# Mutating a minibinder against the chaperone HybE

The target is HybE, a betaproteobacterial chaperone for [NiFe]-hydrogenase assembly. Its binding site spans several strands, a helix and neighboring loops, which an 87-residue minibinder meets with two helices.

Target sequence: MISSAPLFPHHRANPAALVVAAFAAIARTRMAGLPIVNPALEVAVPLMRAHLGEWLGVLVTPWAISLVLLPGDGGQFRALGADETQTWKFASGEYDFIGNDEPELGPYQSCSLFSPVLEFVDQASAEATARAALEALDRPADPTTPGRRAFLRGTFFGAQP

Starting binder: MKESDALELFLENFESNMEKRKKYLEIAEKLLAELKEELKNASGEDGDEEYEEVKERFEDFAKLVRDFKQSFKNQKRLMKVILSELQ

Computed backbone of the complex, before any changes:
Amino acid sequence: MISSAPLFPHHRANPAALVVAAFAAIARTRMAGLPIVNPALEVAVPLMRAHLGEWLGVLVTPWAISLVLLPGDGGQFRALGADETQTWKFASGEYDFIGNDEPELGPYQSCSLFSPVLEFVDQASAEATARAALEALDRPADPTTPGRRAFLRGTFFGAQP
Amino acid sequence: MKESDALELFLENFESNMEKRKKYLEIAEKLLAELKEELKNASGEDGDEEYEEVKERFEDFAKLVRDFKQSFKNQKRLMKVILSELQ
């Protein structure tokens, strides 16, 4: 059977700079002046890495700190409609991501971790928090903490389709 | 910043802001309702350009509020994982 051509842009290289550029433009236009904007913060992607052949990062904006997923070569990413989510499995558990798109990026998915971010007094603290969140996501729960670990590790590496 | 310090900072900000986060969502919902009223008023007037401007602002903000609501749920689940590591 014919493999489909890509239906949307896939990123061969780490797209962090593209994400920063796109969201910096949003910060200057559509989000400018809103009451939830923290003027002490600017757009940054402190960490972005491969995840199952896709691009997983953490995005700091003046209005939120979010996980972001962009399509790479993994074939796992779905372009989602406005009311759709995709569940991603991590060592720490399962997380639901919401579909988005932007013209300069194409489709991407997001999972907000801090919303809003008005209590961050500086960029360094926001970026440290974002980095810690992404790193915690990728860690298995402490195996010596029964109950919580068993509950969280009930996600299925061995039950894959 | 050390990894353990950054994780503790993340948790302190998250927990200390639970009630503030509820208030911020209330504010965002109030602003969305105000934009919805502006959209109704613009549709009752003749300006096609004015209506489209208000509609675009309403749609953008509605998506923001929706994303905040759903991301709030996802954020809670991640926090439970992080708390288990610190206890």

All structures and binding effects here are computed, not measured. Each variant is built on and compared with the current lead, initially the starting binder. Mutated residues always belong to the binder.

## Variant 1

Leu64, in helix 2, rests on target Ile36. What does Leu64 to Phe do?

Result: The mutation is predicted to be neutral and is not kept. The ring still meets Ile36, but the binder shifts, and its Phe10 and Ile82 lose contacts, possibly offsetting any gain.

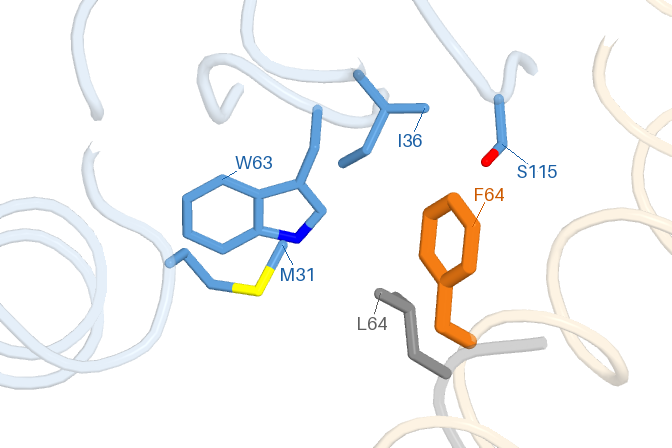
Leu64 to Phe near target Ile36 and Trp63, with the old side chain gray, the new one orange and target residues blue. Dashes in these pictures mark polar contacts in a single prediction; only those that persist from model to model count as bonds in the text.

## Variant 2

Asn17, in helix 1, touches target Glu119, and Ser71, in helix 2, touches target Ser112. What follows from Asn17 to Gln with Ser71 to Ala?

Result: The predicted effect is neutral, so the lead stands. Gln17 retains Glu119, and Ala71 nestles against target residues 112–115, but binder Gln75 loses its hydrogen bond to the target's Leu113 backbone.

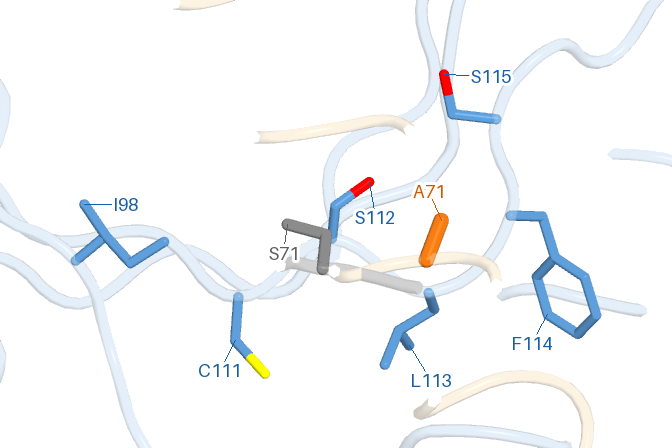
Ser71 to Ala beside target Ser112, Leu113, Phe114 and Ser115.

## Variant 3

Asn13 lies against target Phe120, while Lys63 has no lasting partner. How do Asn13 to Tyr and Lys63 to Arg fare?

Result: The pair is predicted to be neutral and is dropped. Tyr13 adds target Phe114 and a hydrogen bond to the Pro116 backbone. Arg63 bonds to target Asn100 but approaches Arg30, whose like charge may cancel the gains.

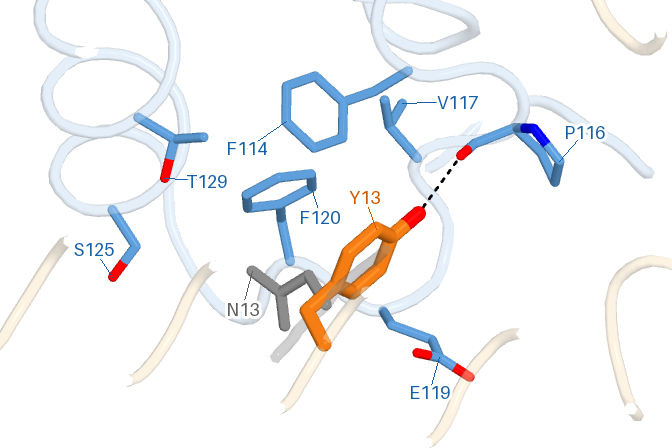
Asn13 to Tyr among target Phe114, Pro116 and Phe120.

## Variant 4

Ser71 sits on target Ser112. What does Ser71 to Ala do alone?

Result: The prediction is neutral, leaving the lead unchanged. Alanine again touches target residues 112–115, and binder Gln75 again loses its backbone bond, suggesting an even trade.

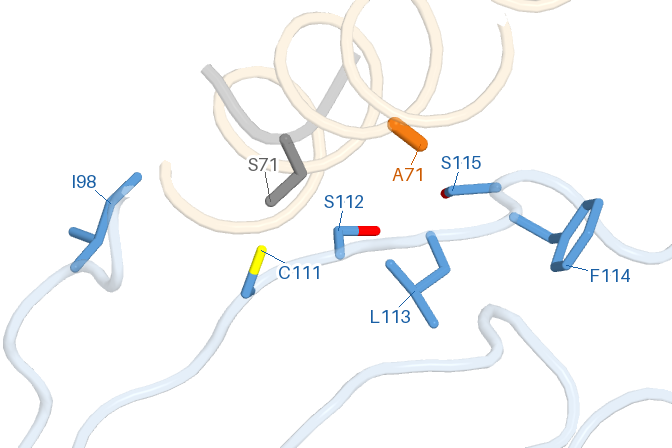
Ser71 to Ala against target Ser112 through Ser115.

## Variant 5

Phe14, in helix 1, only grazes target Phe114. What about Phe14 to Leu?

Result: This mutation is predicted to be neutral and is set aside. Leucine settles against Phe114, so an aromatic ring seems unnecessary here.

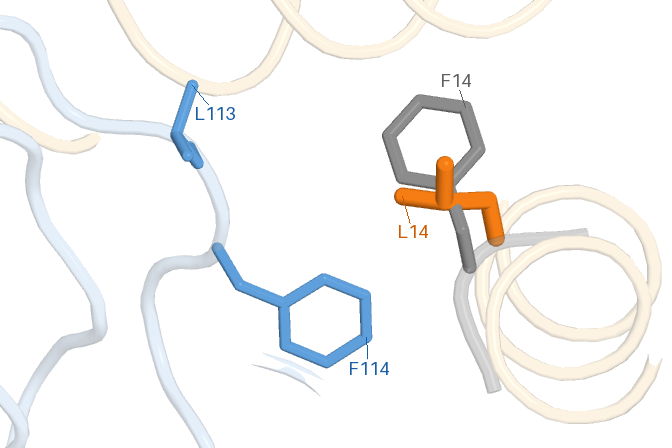
Phe14 to Leu near target Leu113 and Phe114.

## Variant 6

Leu7 brushes target Ala132, Phe10 contacts target Phe114 and Thr129, and Asn13 meets target Phe120. What comes of Leu7 to Arg, Phe10 to Ile and Asn13 to Asp?

Result: Together they are predicted to be neutral and are not adopted. None of the new residues holds a contact, so this stretch of helix 1 may contribute little at this stage.

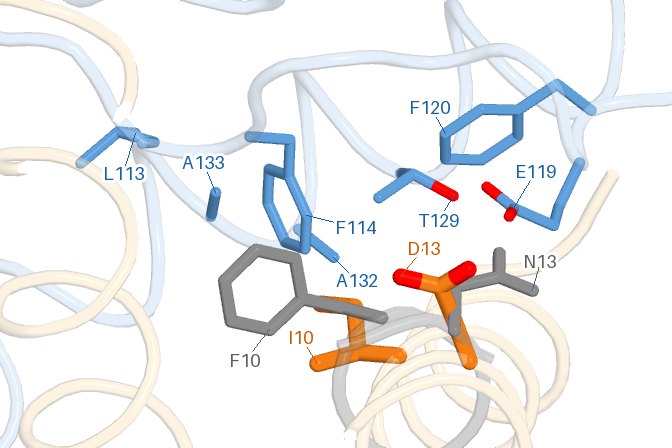
Phe10 to Ile and Asn13 to Asp near target Phe114, Phe120 and Thr129.

## Variant 7

Phe10 leans on target Phe114 and Thr129, and Lys63 is unpartnered. What happens with Phe10 to Met and Lys63 to Arg?

Result: The lead stays, as the predicted effect is neutral. The binder shifts, Met10 finds no stable partner, and Arg63 again nears positively charged target Arg30. The contacts do not explain why this costs nothing overall.

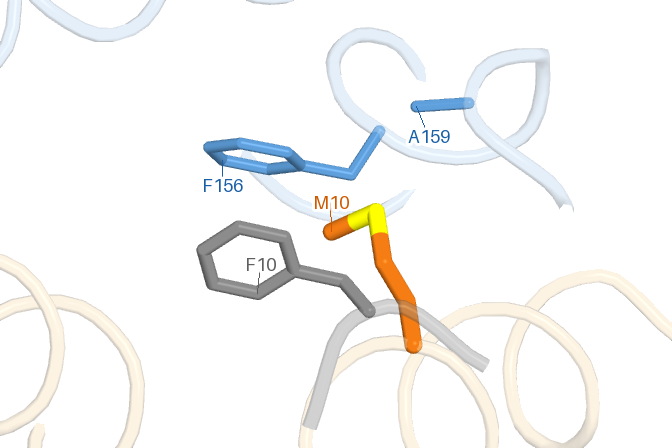
Phe10 to Met, with the old binder overlaid on the new pose and target Phe156 and Ala159 drawn.

## Variant 8

Phe10 and Phe14 both face target Phe114, the latter only just touching. How do Phe10 to Leu and Phe14 to Gln perform?

Result: They are predicted to be neutral and are left behind. In a shifted pose, Leu10 disengages, while Gln14 touches Phe114 and hydrogen-bonds to target Glu119, perhaps compensating.

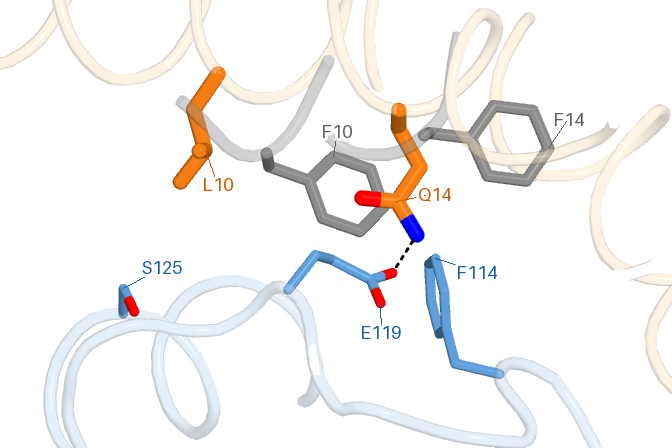
Phe10 to Leu and Phe14 to Gln near target Phe114 and Glu119, with the old binder overlaid on the new pose.

## Variant 9

Phe68, in helix 2, presses on target Ser115. What is the effect of Phe68 to Ser?

Result: The mutation is predicted to be beneficial and gives a new lead. Serine keeps the contact and hydrogen-bonds to the Ser115 backbone, while binder Arg66 bonds to target Asn100. A small hydroxyl group probably suits this loop's polar backbone better than a bulky ring.

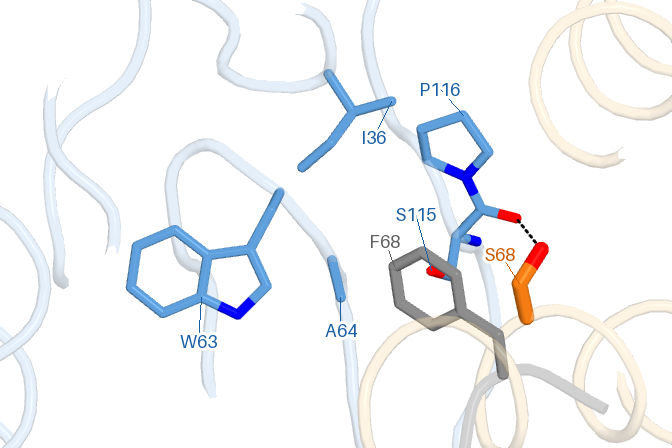
Phe68 to Ser beside target Ser115 and Pro116.

## Variant 10

Leu31, in helix 1, has no regular partner, and Ser84, late in helix 2, skims target Arg149. What do Leu31 to Tyr and Ser84 to Arg bring?

Result: The prediction is beneficial, and both mutations enter the lead. Tyr31 reaches target Pro35, and Arg84 hydrogen-bonds to the target's Pro140 backbone. Longer side chains seem to extend the interface at both ends, though either could be responsible.

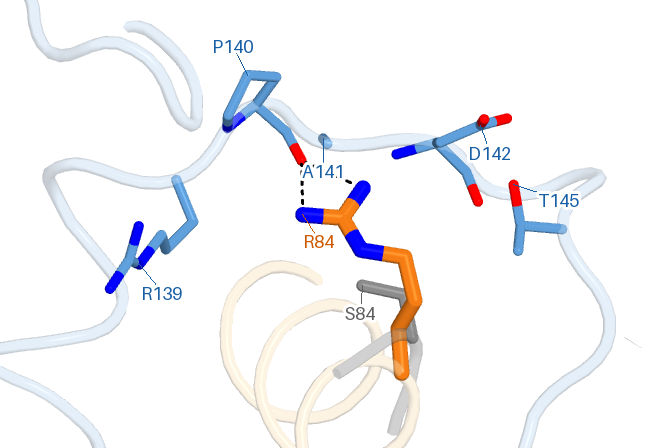
Ser84 to Arg near target Arg139, Pro140 and Ala141, with the old binder overlaid on the new pose.

## Variant 11

Glu3 touches target Ala128, and Leu78 sits among target Tyr95, Leu113, Ala133, Ala136 and Leu137. What follows from Glu3 to Gln and Leu78 to Tyr?

Result: The pair is predicted to be strongly deleterious and is rejected. No reliable binding arrangement emerges. Tyrosine may be too large and polar for this hydrophobic pocket, although a role for Gln3 cannot be excluded.

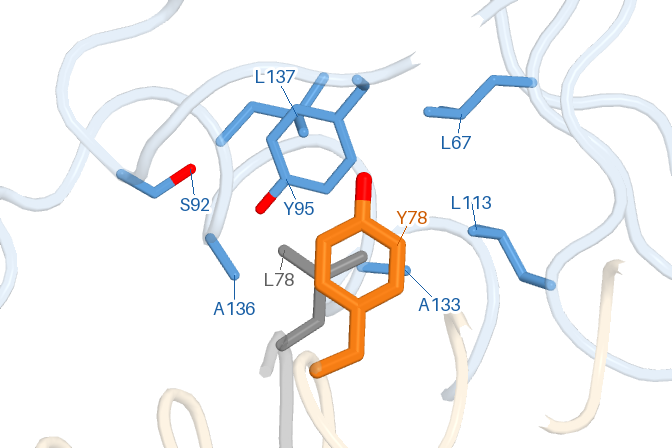
Leu78 to Tyr amid target Tyr95, Leu113, Ala133, Ala136 and Leu137.

## Variant 12

Glu8 makes no persistent contact, while Arg84 bonds to the target's Pro140 backbone. How do Glu8 to Lys and Arg84 to Ala fare?

Result: The predicted effect is deleterious, so the current lead remains. Neither new residue engages the target. Losing arginine's hydrogen bond is a plausible cause, but the charge reversal at position 8 could also matter.

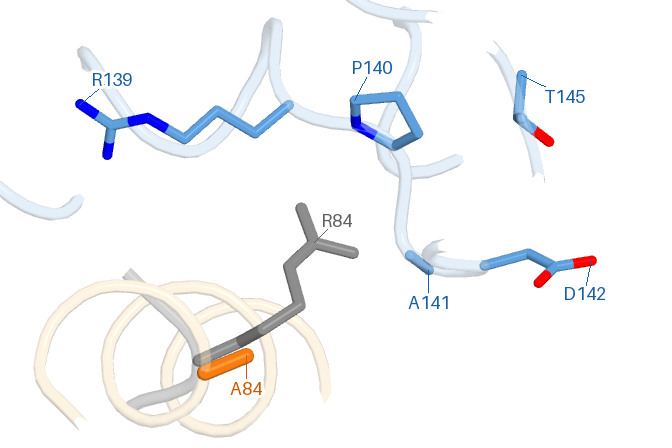
Arg84 to Ala near target Arg139 through Asp142.

## Variant 13

Asp60 forms a salt bridge with target Arg30, and Leu64 touches target Ile36 and Trp63. What comes of Asp60 to Ile with Leu64 to Phe?

Result: This combination is predicted to be beneficial and becomes the lead. Ile60 lies against target Arg30, Met31 and Leu34, and Phe64 spans target Ile36, Ser115 and Pro116. Covering this largely nonpolar patch apparently outweighs the salt bridge. Phe64 alone was neutral in an earlier lead, so the gain may come from Ile60 or the pairing.

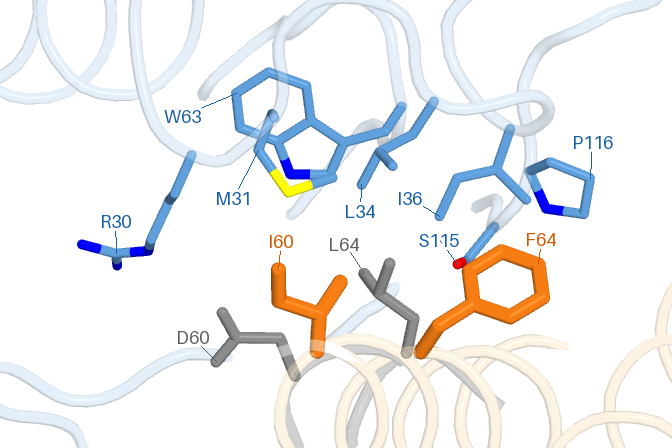
Asp60 to Ile and Leu64 to Phe near target Arg30, Met31, Leu34, Ile36 and Pro116.

## Variant 14

Met1 has no settled contact, Phe14 grazes target Phe114, and Ser71 now touches target residues 112–114. What do Met1 to Tyr, Phe14 to Ala and Ser71 to Ala do together?

Result: All three are carried forward, as the variant is predicted to be beneficial. Tyr1 meets target Ser125, Ala14 contacts Phe114, and Ala71 keeps serine's partners. Smaller side chains may let the helices sit closer, but no single mutation can be credited, and Ala71 alone was previously neutral.

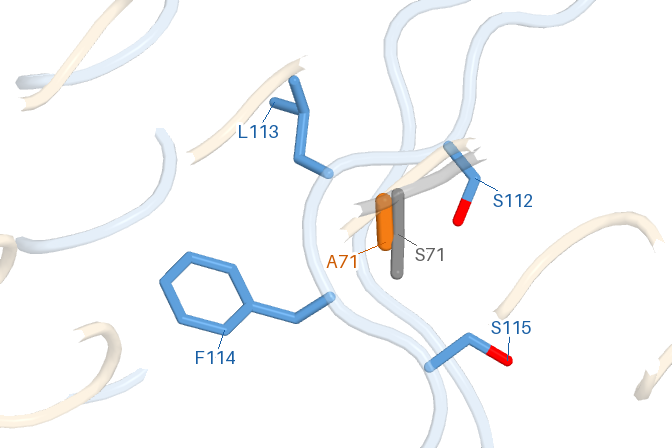
Ser71 to Ala facing target Ser112, Leu113 and Phe114.

## Variant 15

Arg57 touches target Leu34, while Arg77 lies on target Tyr95 and bonds to the Glu94 backbone. What about Arg57 to Ala and Arg77 to Ile?

Result: The pair is predicted to be neutral and is not retained. Ala57 loses contact, and Ile77 keeps only Tyr95. A new salt bridge from binder Lys73 to target Asp96 may make up the difference.

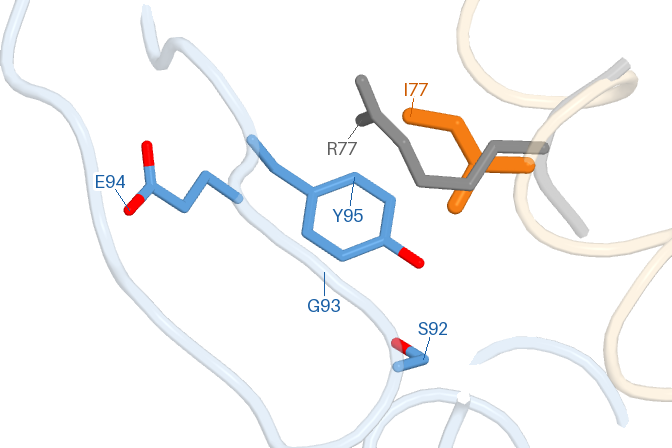
Arg77 to Ile near target Glu94 and Tyr95.

## What does HybE want from a binder?

Variant 14 is the best design, with a confidently modelled interface and far better predicted binding than the start.

Final binder: YKESDALELFLENAESNMEKRKKYLEIAEKYLAELKEELKNASGEDGDEEYEEVKERFEIFAKFVRDSKQAFKNQKRLMKVILRELQ

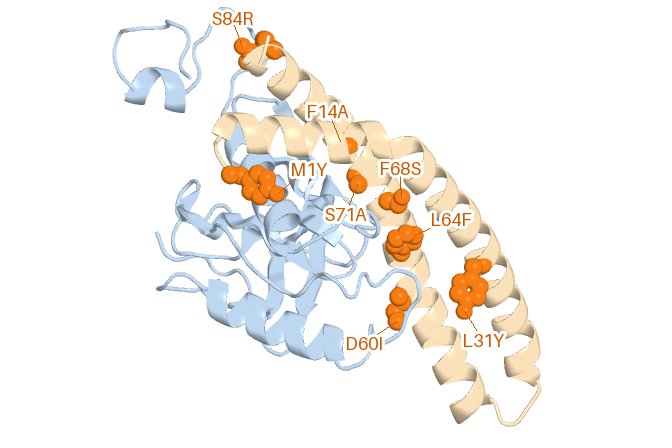
The final complex, with the target pale blue, the binder pale orange and side chains that differ from the start as orange spheres.

The predictions favor an interface carried mainly by helix 2. They prefer hydrophobic Ile60 and Phe64 together over the target's Met31, Leu34 and Ile36, and small, polar Ser68 at the Ser115 backbone. Position 71 accepts serine or alanine, while binder Gln70, Asn74 and Gln75 hydrogen-bond to the target's strand backbone. Further along, Leu78 occupies the hydrophobic pocket, Arg84 reaches the loop around target Pro140, and Glu85 pairs with target Arg139. Helix 1 covers target Phe114 and Phe120 and appears more tolerant of change.

The predictions argue against phenylalanine at 68 and, less certainly because they came in paired mutations, tyrosine at 78 and alanine at 84.